# Tuning a minibinder against a mycobacterial Rieske domain-containing protein

The surface covered by the binder was a stretch of β-strands and adjoining loops on a Rieske domain-containing protein from Mycobacteriaceae. It offered exposed tyrosines and a histidine, flanked by charged side chains. All structures and binding outcomes here were computed, and none was measured.

Target sequence: MTGAGPTGPWIEDCVVERISFRDGLVLSLDGYNELVISVPIRLHLPPTGRHAAETVVIDPRAAAPVQRALFDFAGTRCTGFFFDDDGELRLELATGHRIDVSPGPAPAWELYCKYHGYAACLRRGRVRVVRHDFDEDPADPAGPETPGAGPGG

Starting binder, 93 residues: NKFKEWFKKLERIEKEFPAEDREDGEEFFRDVRANLEFAEKNGDNEKLFLAYKRASRFSLELIDDDEDGDNEPESPPESLLADFIRFLFRYRR

Backbone model:
């Protein structure tokens, strides 16, 4: 269990605010977060009443009609998000869709989270992670004291 | 004042940036300074995020350019840049 940030889910529970295609797929998420994917993704479509689940490959750097399916994710919430030391990345959406990204020879993805840090899968699956550590900046020690007296304790 | 501290850190990074790399750095300094100035004048948190994103991406580009994983000492701009990014993320408005 060497996932990317076991103490924090990065963009889990964030809402996708905007989807753009600029030198890759750009997901702009609320809370000052951005995910950029520069290699083909595997998009897992949930089953519908008449169709079984399926997986399609979308290359965010190539203009194609299949990219239109990704714009439907604007306004949806991320229900799961993970990446590992090998550069594999997974994003799950409230609609039941899932995006999987695998490393390769070229840089695969970049993640910018103002309040959590930044990370990337660089060339040849080389992963860099910078977490912003809040442990050295605790809450104000003079916060309002709650009466701590229990019964006759 | 957070903005004064950030501008001071940017000036130090720019001053210590290697001369042979200054073309690469000029766009970075211009972009980040403009975003911070706009944020200071207008209280614009999106411009703060743009400055944060730009600095983080520049940091990643410096690492990616070191393809061979050489044993060169970490340059002063890289360590100062990391420190600058650390101060940017702590602003919580």
């Amino acid at each position: 269990m060497t996932g990317a940030g076991p103490t924090g889910p990065w963009i889990e529970d964030c809402v996708v605010e905007r989807i753009s295609f600029r030198d890759g797929l750009v997901l702009s998420l609320d809370g000052y977060n951005e995910l950029v994917i520069s290699v083909p993704i595997r998009l897992h479509l949930p089953p519908t009443g008449r169709h079984a689940a399926e997986t399609v490959v979308i290359d965010p750097r190539a203009a194609a009609p299949v990219q239109r399916a990704l714009f439907d994710f604007a306004g949806t919430r991320c229900t799961g998000f993970f990446f590992d030391d090998d550069g594999e990345l997974r994003l799950e959406l409230a609609t039941g869709h899932r995006i999987d990204v695998s490393p390769g020879p070229a840089p695969a993805w970049e993640l910018y989270c103002k309040y959590h840090g930044y990370a990337a899968c660089l060339r040849r699956g080389r992963v860099r992670v910078v977490r912003h550590d809040f442990d050295e900046d605790p809450a104000d020690p003079a916060g309002p004291e709650t009466p701590g007296a229990g019964p006759g304790g | 004042n957070k903005f004064k501290e950030w501008f001071k850190k940017l000036e130090r990074i720019e001053k210590e940036f290697p001369a042979e790399d200054r073309e690469d750095g000029e766009e970075f300094f211009r972009d980040v300074r403009a975003n911070l100035e706009f944020a200071e004048k207008n209280g614009d948190n999106e411009k703060l995020f743009l400055a944060y994103k730009r600095a983080s991406r520049f940091s990643l580009e410096l690492i990616d350019d070191d393809e061979d994983g050489d044993n060169e000492p970490e340059s002063p701009p890289e360590s100062l840049l990391a420190d600058f990014i650390r101060f940017l993320f702590r602003y919580r408005r």

The binder's third helix lay across the target from Tyr32, over Tyr112 and Tyr118, to Arg123 and Arg128. Its fourth helix ran past target Lys114 and His132. Each variant was made from, and compared with, the best design so far, called the template.

## The third helix and the tip of the fourth

With R57Y, the binder was predicted to hold the target less tightly. Binder Arg57 had rested against target Tyr112, and the tyrosine kept that contact while also reaching Glu110. However, the binder shifted and its Arg92 left target Tyr115, so the local gain may have come at a cost elsewhere.

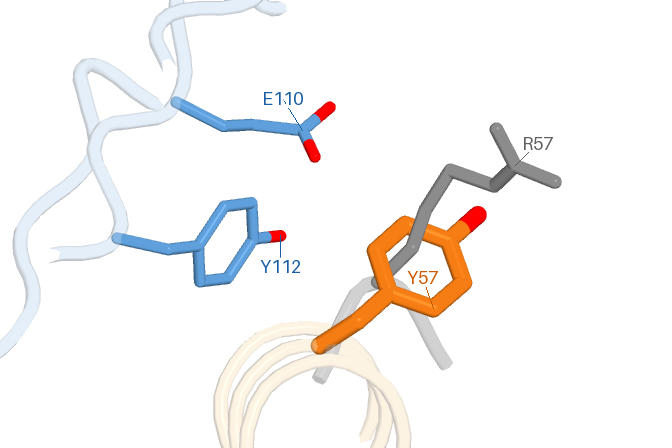
R57Y beside target Glu110 and Tyr112, with the old side chain in gray, the new one in orange and target residues in blue. In every panel, a dashed line is a polar contact in that particular model; the text follows the consensus of the predictions, so the two can differ.

The F49D variant looked like a far worse binder than the template in the model. Binder Phe49 had nestled among target Tyr32, Asn33, Glu34 and Lys114, whereas the aspartate variant could not be placed reliably. Losing the ring and bringing a negative charge near Glu34 could both have contributed.

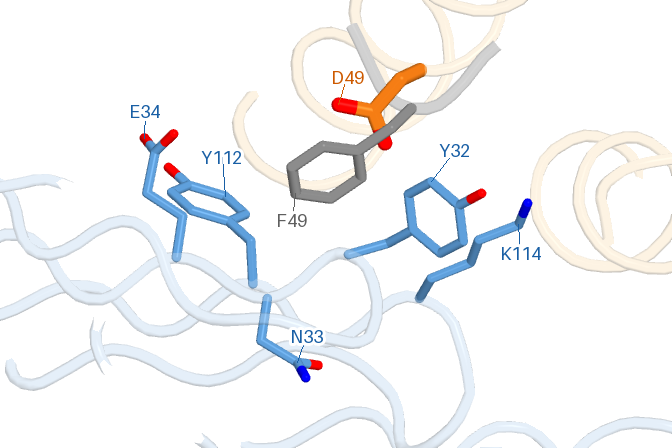
F49D with target Tyr32, Asn33, Glu34, Tyr112 and Lys114.

Bearing L88E, the binder was expected to bind much less strongly. Binder Leu88 had formed a backbone hydrogen bond with target Lys114, and with glutamate no dependable complex emerged. Glutamate has the same backbone, so that bond does not explain the result. The leucine may instead have helped hold the fourth helix in place.

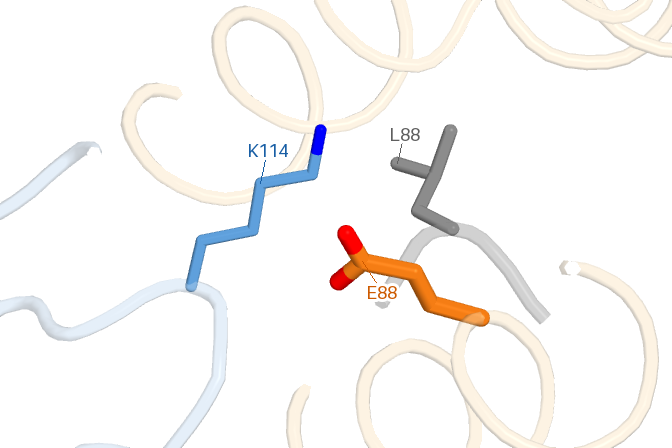
L88E near target Lys114.

R92A was a change that reduced predicted affinity. Just beyond the fourth helix, binder Arg92 had leaned on target Tyr115, while the short alanine met Lys114 instead. Arginine's long chain and flat, charged tip suit an aromatic face, which alanine probably could not reach.

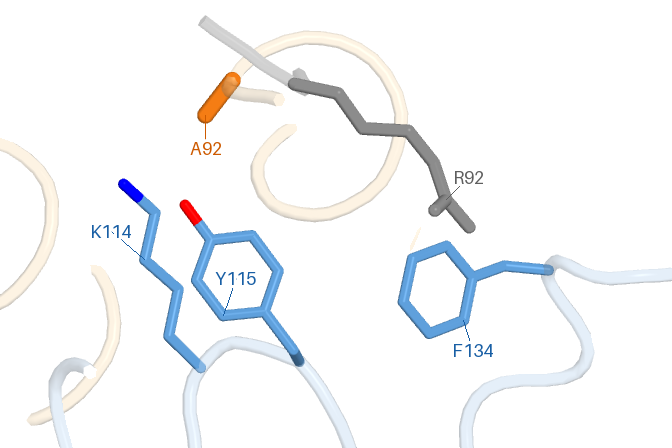
R92A with target Lys114, Tyr115 and Phe134.

With K53R, the modelled binding became weaker. Like binder Lys53, the arginine formed a salt bridge with target Glu34 and lay against Tyr112. The binder moved, though, and its Asn45 lost touch with target Tyr32. The bulkier tip may have fitted less well despite carrying the same charge.

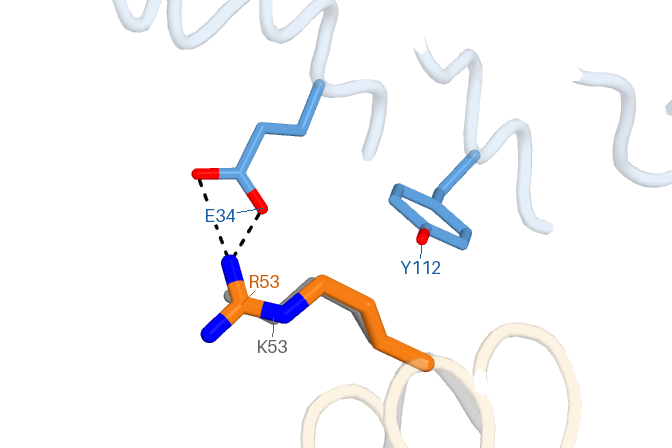
K53R beside target Glu34 and Tyr112.

The F49A variant was predicted to be a much poorer binder than the template. Alanine removed the ring that had touched target Tyr32, Asn33, Glu34 and Lys114, and the binder's placement again became uncertain. Since alanine adds no charge, losing the large side chain seemed sufficient to unsettle the complex.

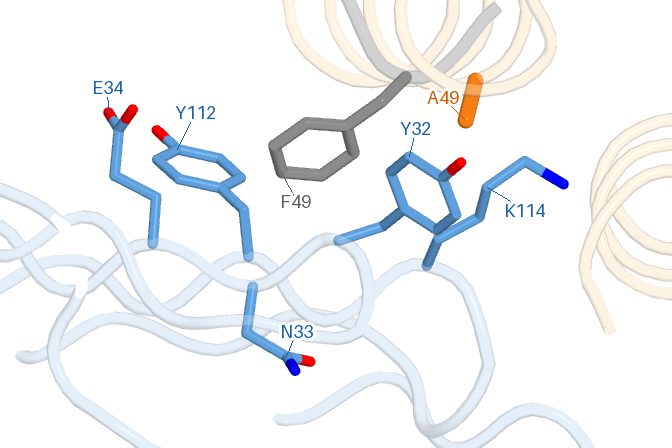
F49A, laid onto the earlier design's pose, with target Tyr32, Asn33, Glu34, Tyr112 and Lys114.

## Around the target's Tyr118 and nearby arginines

Bearing S59D, the binder bound more strongly in the prediction. Binder Ser59 had touched and hydrogen-bonded to target Tyr118. Aspartate preserved both interactions and added a salt bridge to Arg128, a likely source of the gain. Elsewhere, binder Phe89 gained packing and a backbone hydrogen bond with target Lys114, while binder Tyr52 stopped packing against Cys113. This variant became the template.

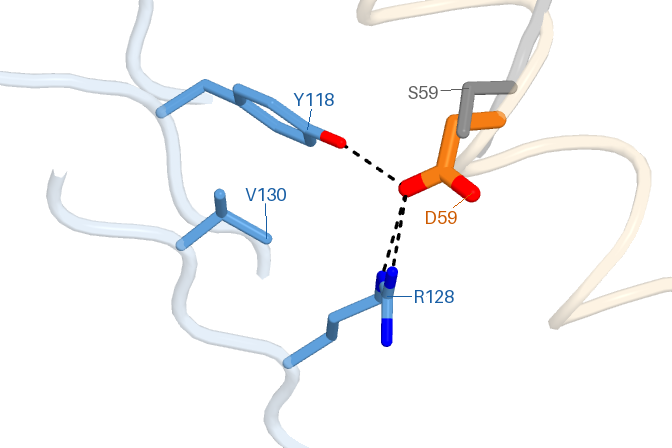
S59D with target Tyr118, Arg128 and Val130.

D68E was neutral for computed affinity. In a binder loop, Asp68 had formed a salt bridge with target Arg123, but the longer glutamate found no lasting partner. Binder Phe49 also lost contact with target Glu34. The loop's salt bridge apparently added little, as is common for exposed, flexible charge pairs.

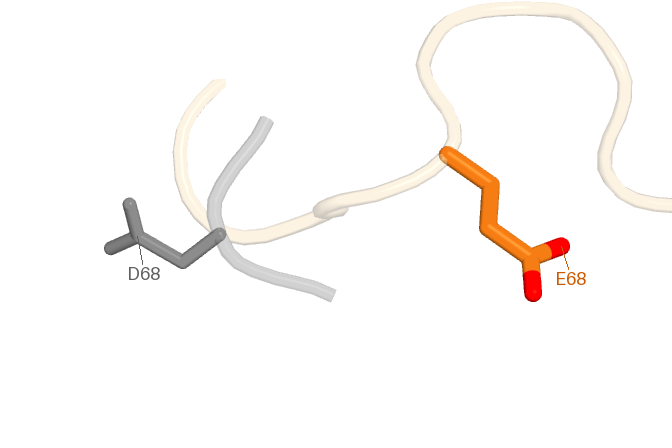
D68E, with the old binder laid onto the new pose and no target residue close enough to be drawn.

With S56A, the binder was predicted to hold on about as tightly. Alanine sat against target Tyr112 and Tyr118 just as binder Ser56 had. The hydroxyl therefore seemed dispensable, with either small side chain fitting against the two rings.

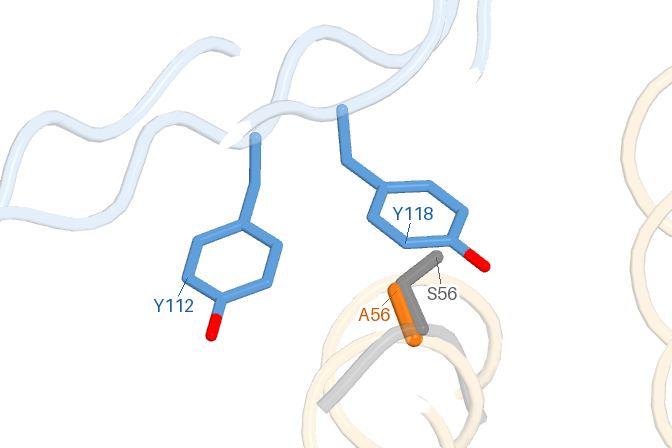
S56A against target Tyr112 and Tyr118.

## The fourth helix and the patch around Tyr32

The R90Q variant looked neither better nor worse than the template in the model. Binder Arg90 had only grazed target Glu136 and Asp137, whereas glutamine settled against Phe134. Binder Asp66 also gained a backbone hydrogen bond with target Arg126. Neither new contact brought a clear benefit, and the template stayed unchanged.

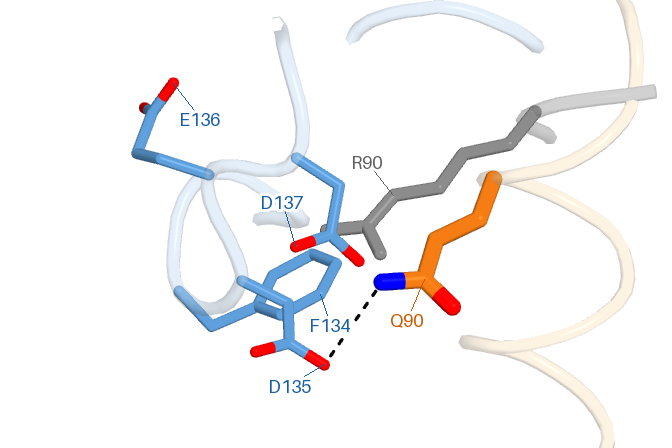
R90Q near target Phe134, Asp135, Glu136 and Asp137.

Bearing F49Y, the binder kept roughly the same predicted strength. In this template, binder Phe49 touched target Tyr32, Asn33, Glu34, Tyr112 and Lys114, while tyrosine retained only the Tyr32 contact. Set beside the aspartate and alanine results, this suggested that a large aromatic ring by Tyr32 mattered more than the full set of neighbors.

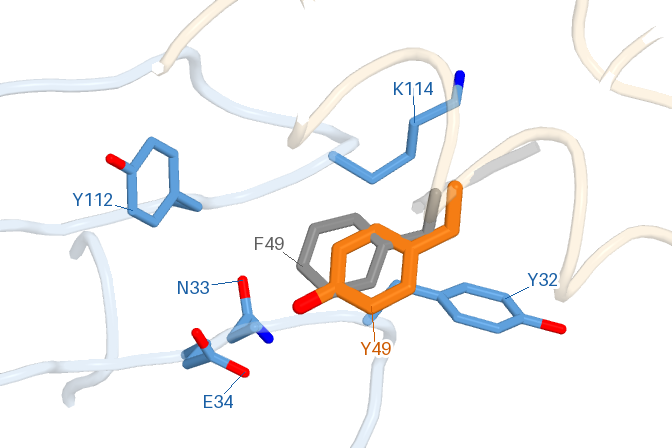
F49Y with target Tyr32, Asn33, Glu34, Tyr112 and Lys114.

F89A was a change that enhanced predicted affinity. Binder Phe89 had packed against target Lys114, Tyr115, His116 and His132, with a backbone hydrogen bond to Lys114. Alanine touched only His132, but the binder shifted. Its Tyr52 exchanged packing against target Gly117 for packing against Cys113 and regained hydrogen bonds to the backbones of both. Removing the ring may have let the third helix seat better. This variant, which also carried S59D, became the template.

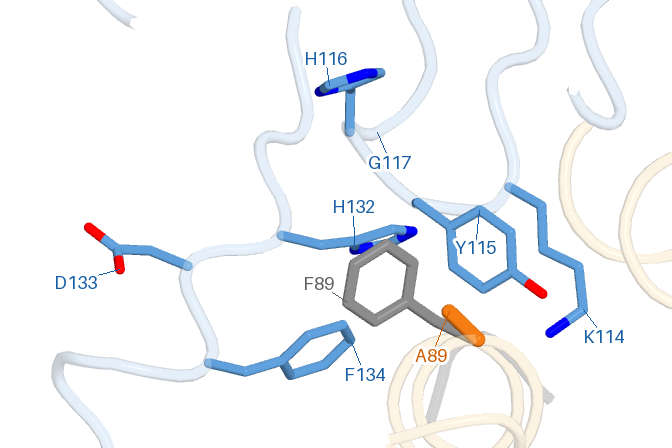
F89A with target Lys114, Tyr115, His116, Gly117, His132, Asp133 and Phe134.

With R86E, the expected binding was about as tight as before. Binder Arg86 and its replacement both merely brushed target Phe134, although the binder shifted and brought its Ala89 against that residue. Tolerance of a charge reversal suggested that position 86 contributed little in this template.

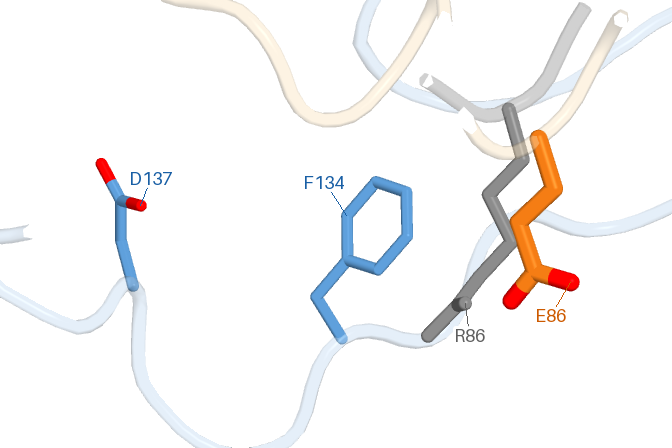
R86E near target Phe134 and Asp137.

The R92L variant came out as a worse predicted binder than the template. Leucine gave up the contact of binder Arg92 with target Tyr115, instead touching Tyr32 and Lys114 and forming a backbone hydrogen bond with the latter. As the binder moved, its Phe49 lost target Tyr112 and Lys114, and its Leu88 lost the bond to Lys114. As with alanine, new contacts apparently could not replace arginine on Tyr115.

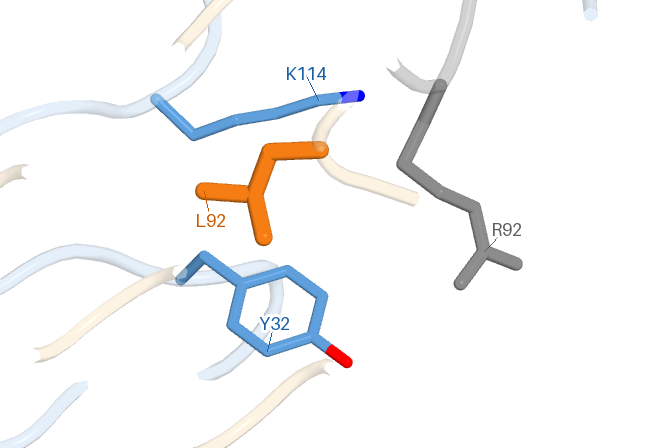
R92L near target Tyr32 and Lys114, with the old binder laid onto the new pose.

Bearing R90F, the binder showed essentially unchanged strength in the model. In this template, binder Arg90 rested on target Phe134, but phenylalanine only skimmed His132 and Phe134. Together with the glutamine result, this suggested a tolerant edge position, where a nearby aromatic residue did not ensure useful ring stacking.

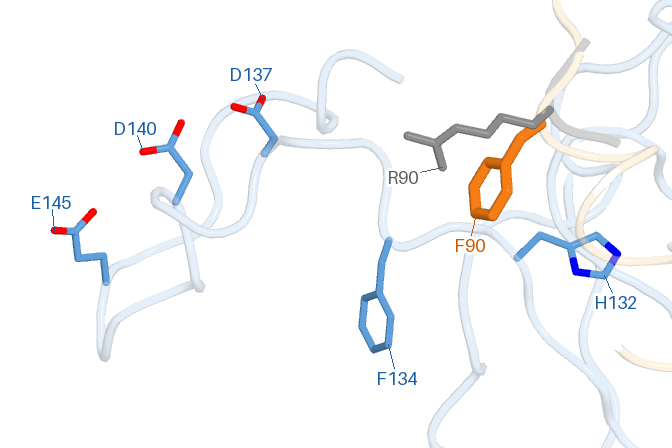
R90F with target His132, Phe134, Asp137, Asp140 and Glu145.

## The binder loop facing Arg126

E67S was predicted to leave affinity about the same. Binder Glu67 had no persistent target partner, and serine made only glancing contact with target Arg126. The binder shifted and its Ala89 met target Phe134, without evident benefit. The glutamate's charge seemed to contribute little, despite the arginines nearby.

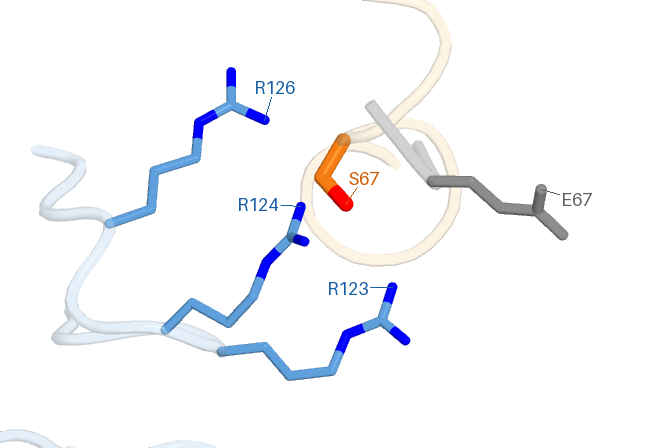
E67S near target Arg123, Arg124 and Arg126, with the old binder laid onto the new pose.

## The interface as a whole

The best design was S59D+F89A. It was predicted to bind far better than the starting binder, and its interface was modelled with confidence.

Final binder: NKFKEWFKKLERIEKEFPAEDREDGEEFFRDVRANLEFAEKNGDNEKLFLAYKRASRFDLELIDDDEDGDNEPESPPESLLADFIRFLARYRR

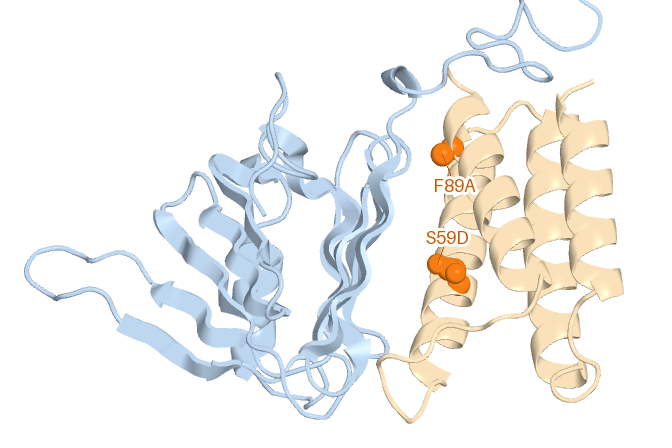
The whole final complex, with the target in pale blue, the binder in pale orange and the side chains that differ from the start as orange spheres.

Along the binder's third helix, the predictions favored an aromatic ring at position 49 against target Tyr32, lysine at 53 beside Glu34, and arginine at 57 on Tyr112. Serine or alanine suited position 56, while aspartate at 59 served both target Tyr118 and Arg128. Binder Tyr52, Leu60, Ile63 and Asp64 also lined the interface, although their preferences went untested.

Along the fourth helix and just beyond it, the predictions favored leucine at 88, a small alanine at 89, and arginine at 92 against target Tyr115. Binder positions 67, 68, 86 and 90 tolerated the substitutions tried without gaining from them.

The models argued against small side chains at 49, glutamate at 88, bulkier replacements at 53 or 57, and shorter nonpolar residues at 92. They also cautioned against judging a substitution by its own contacts alone, since a side chain that touched more of the target could leave the whole binder less well seated.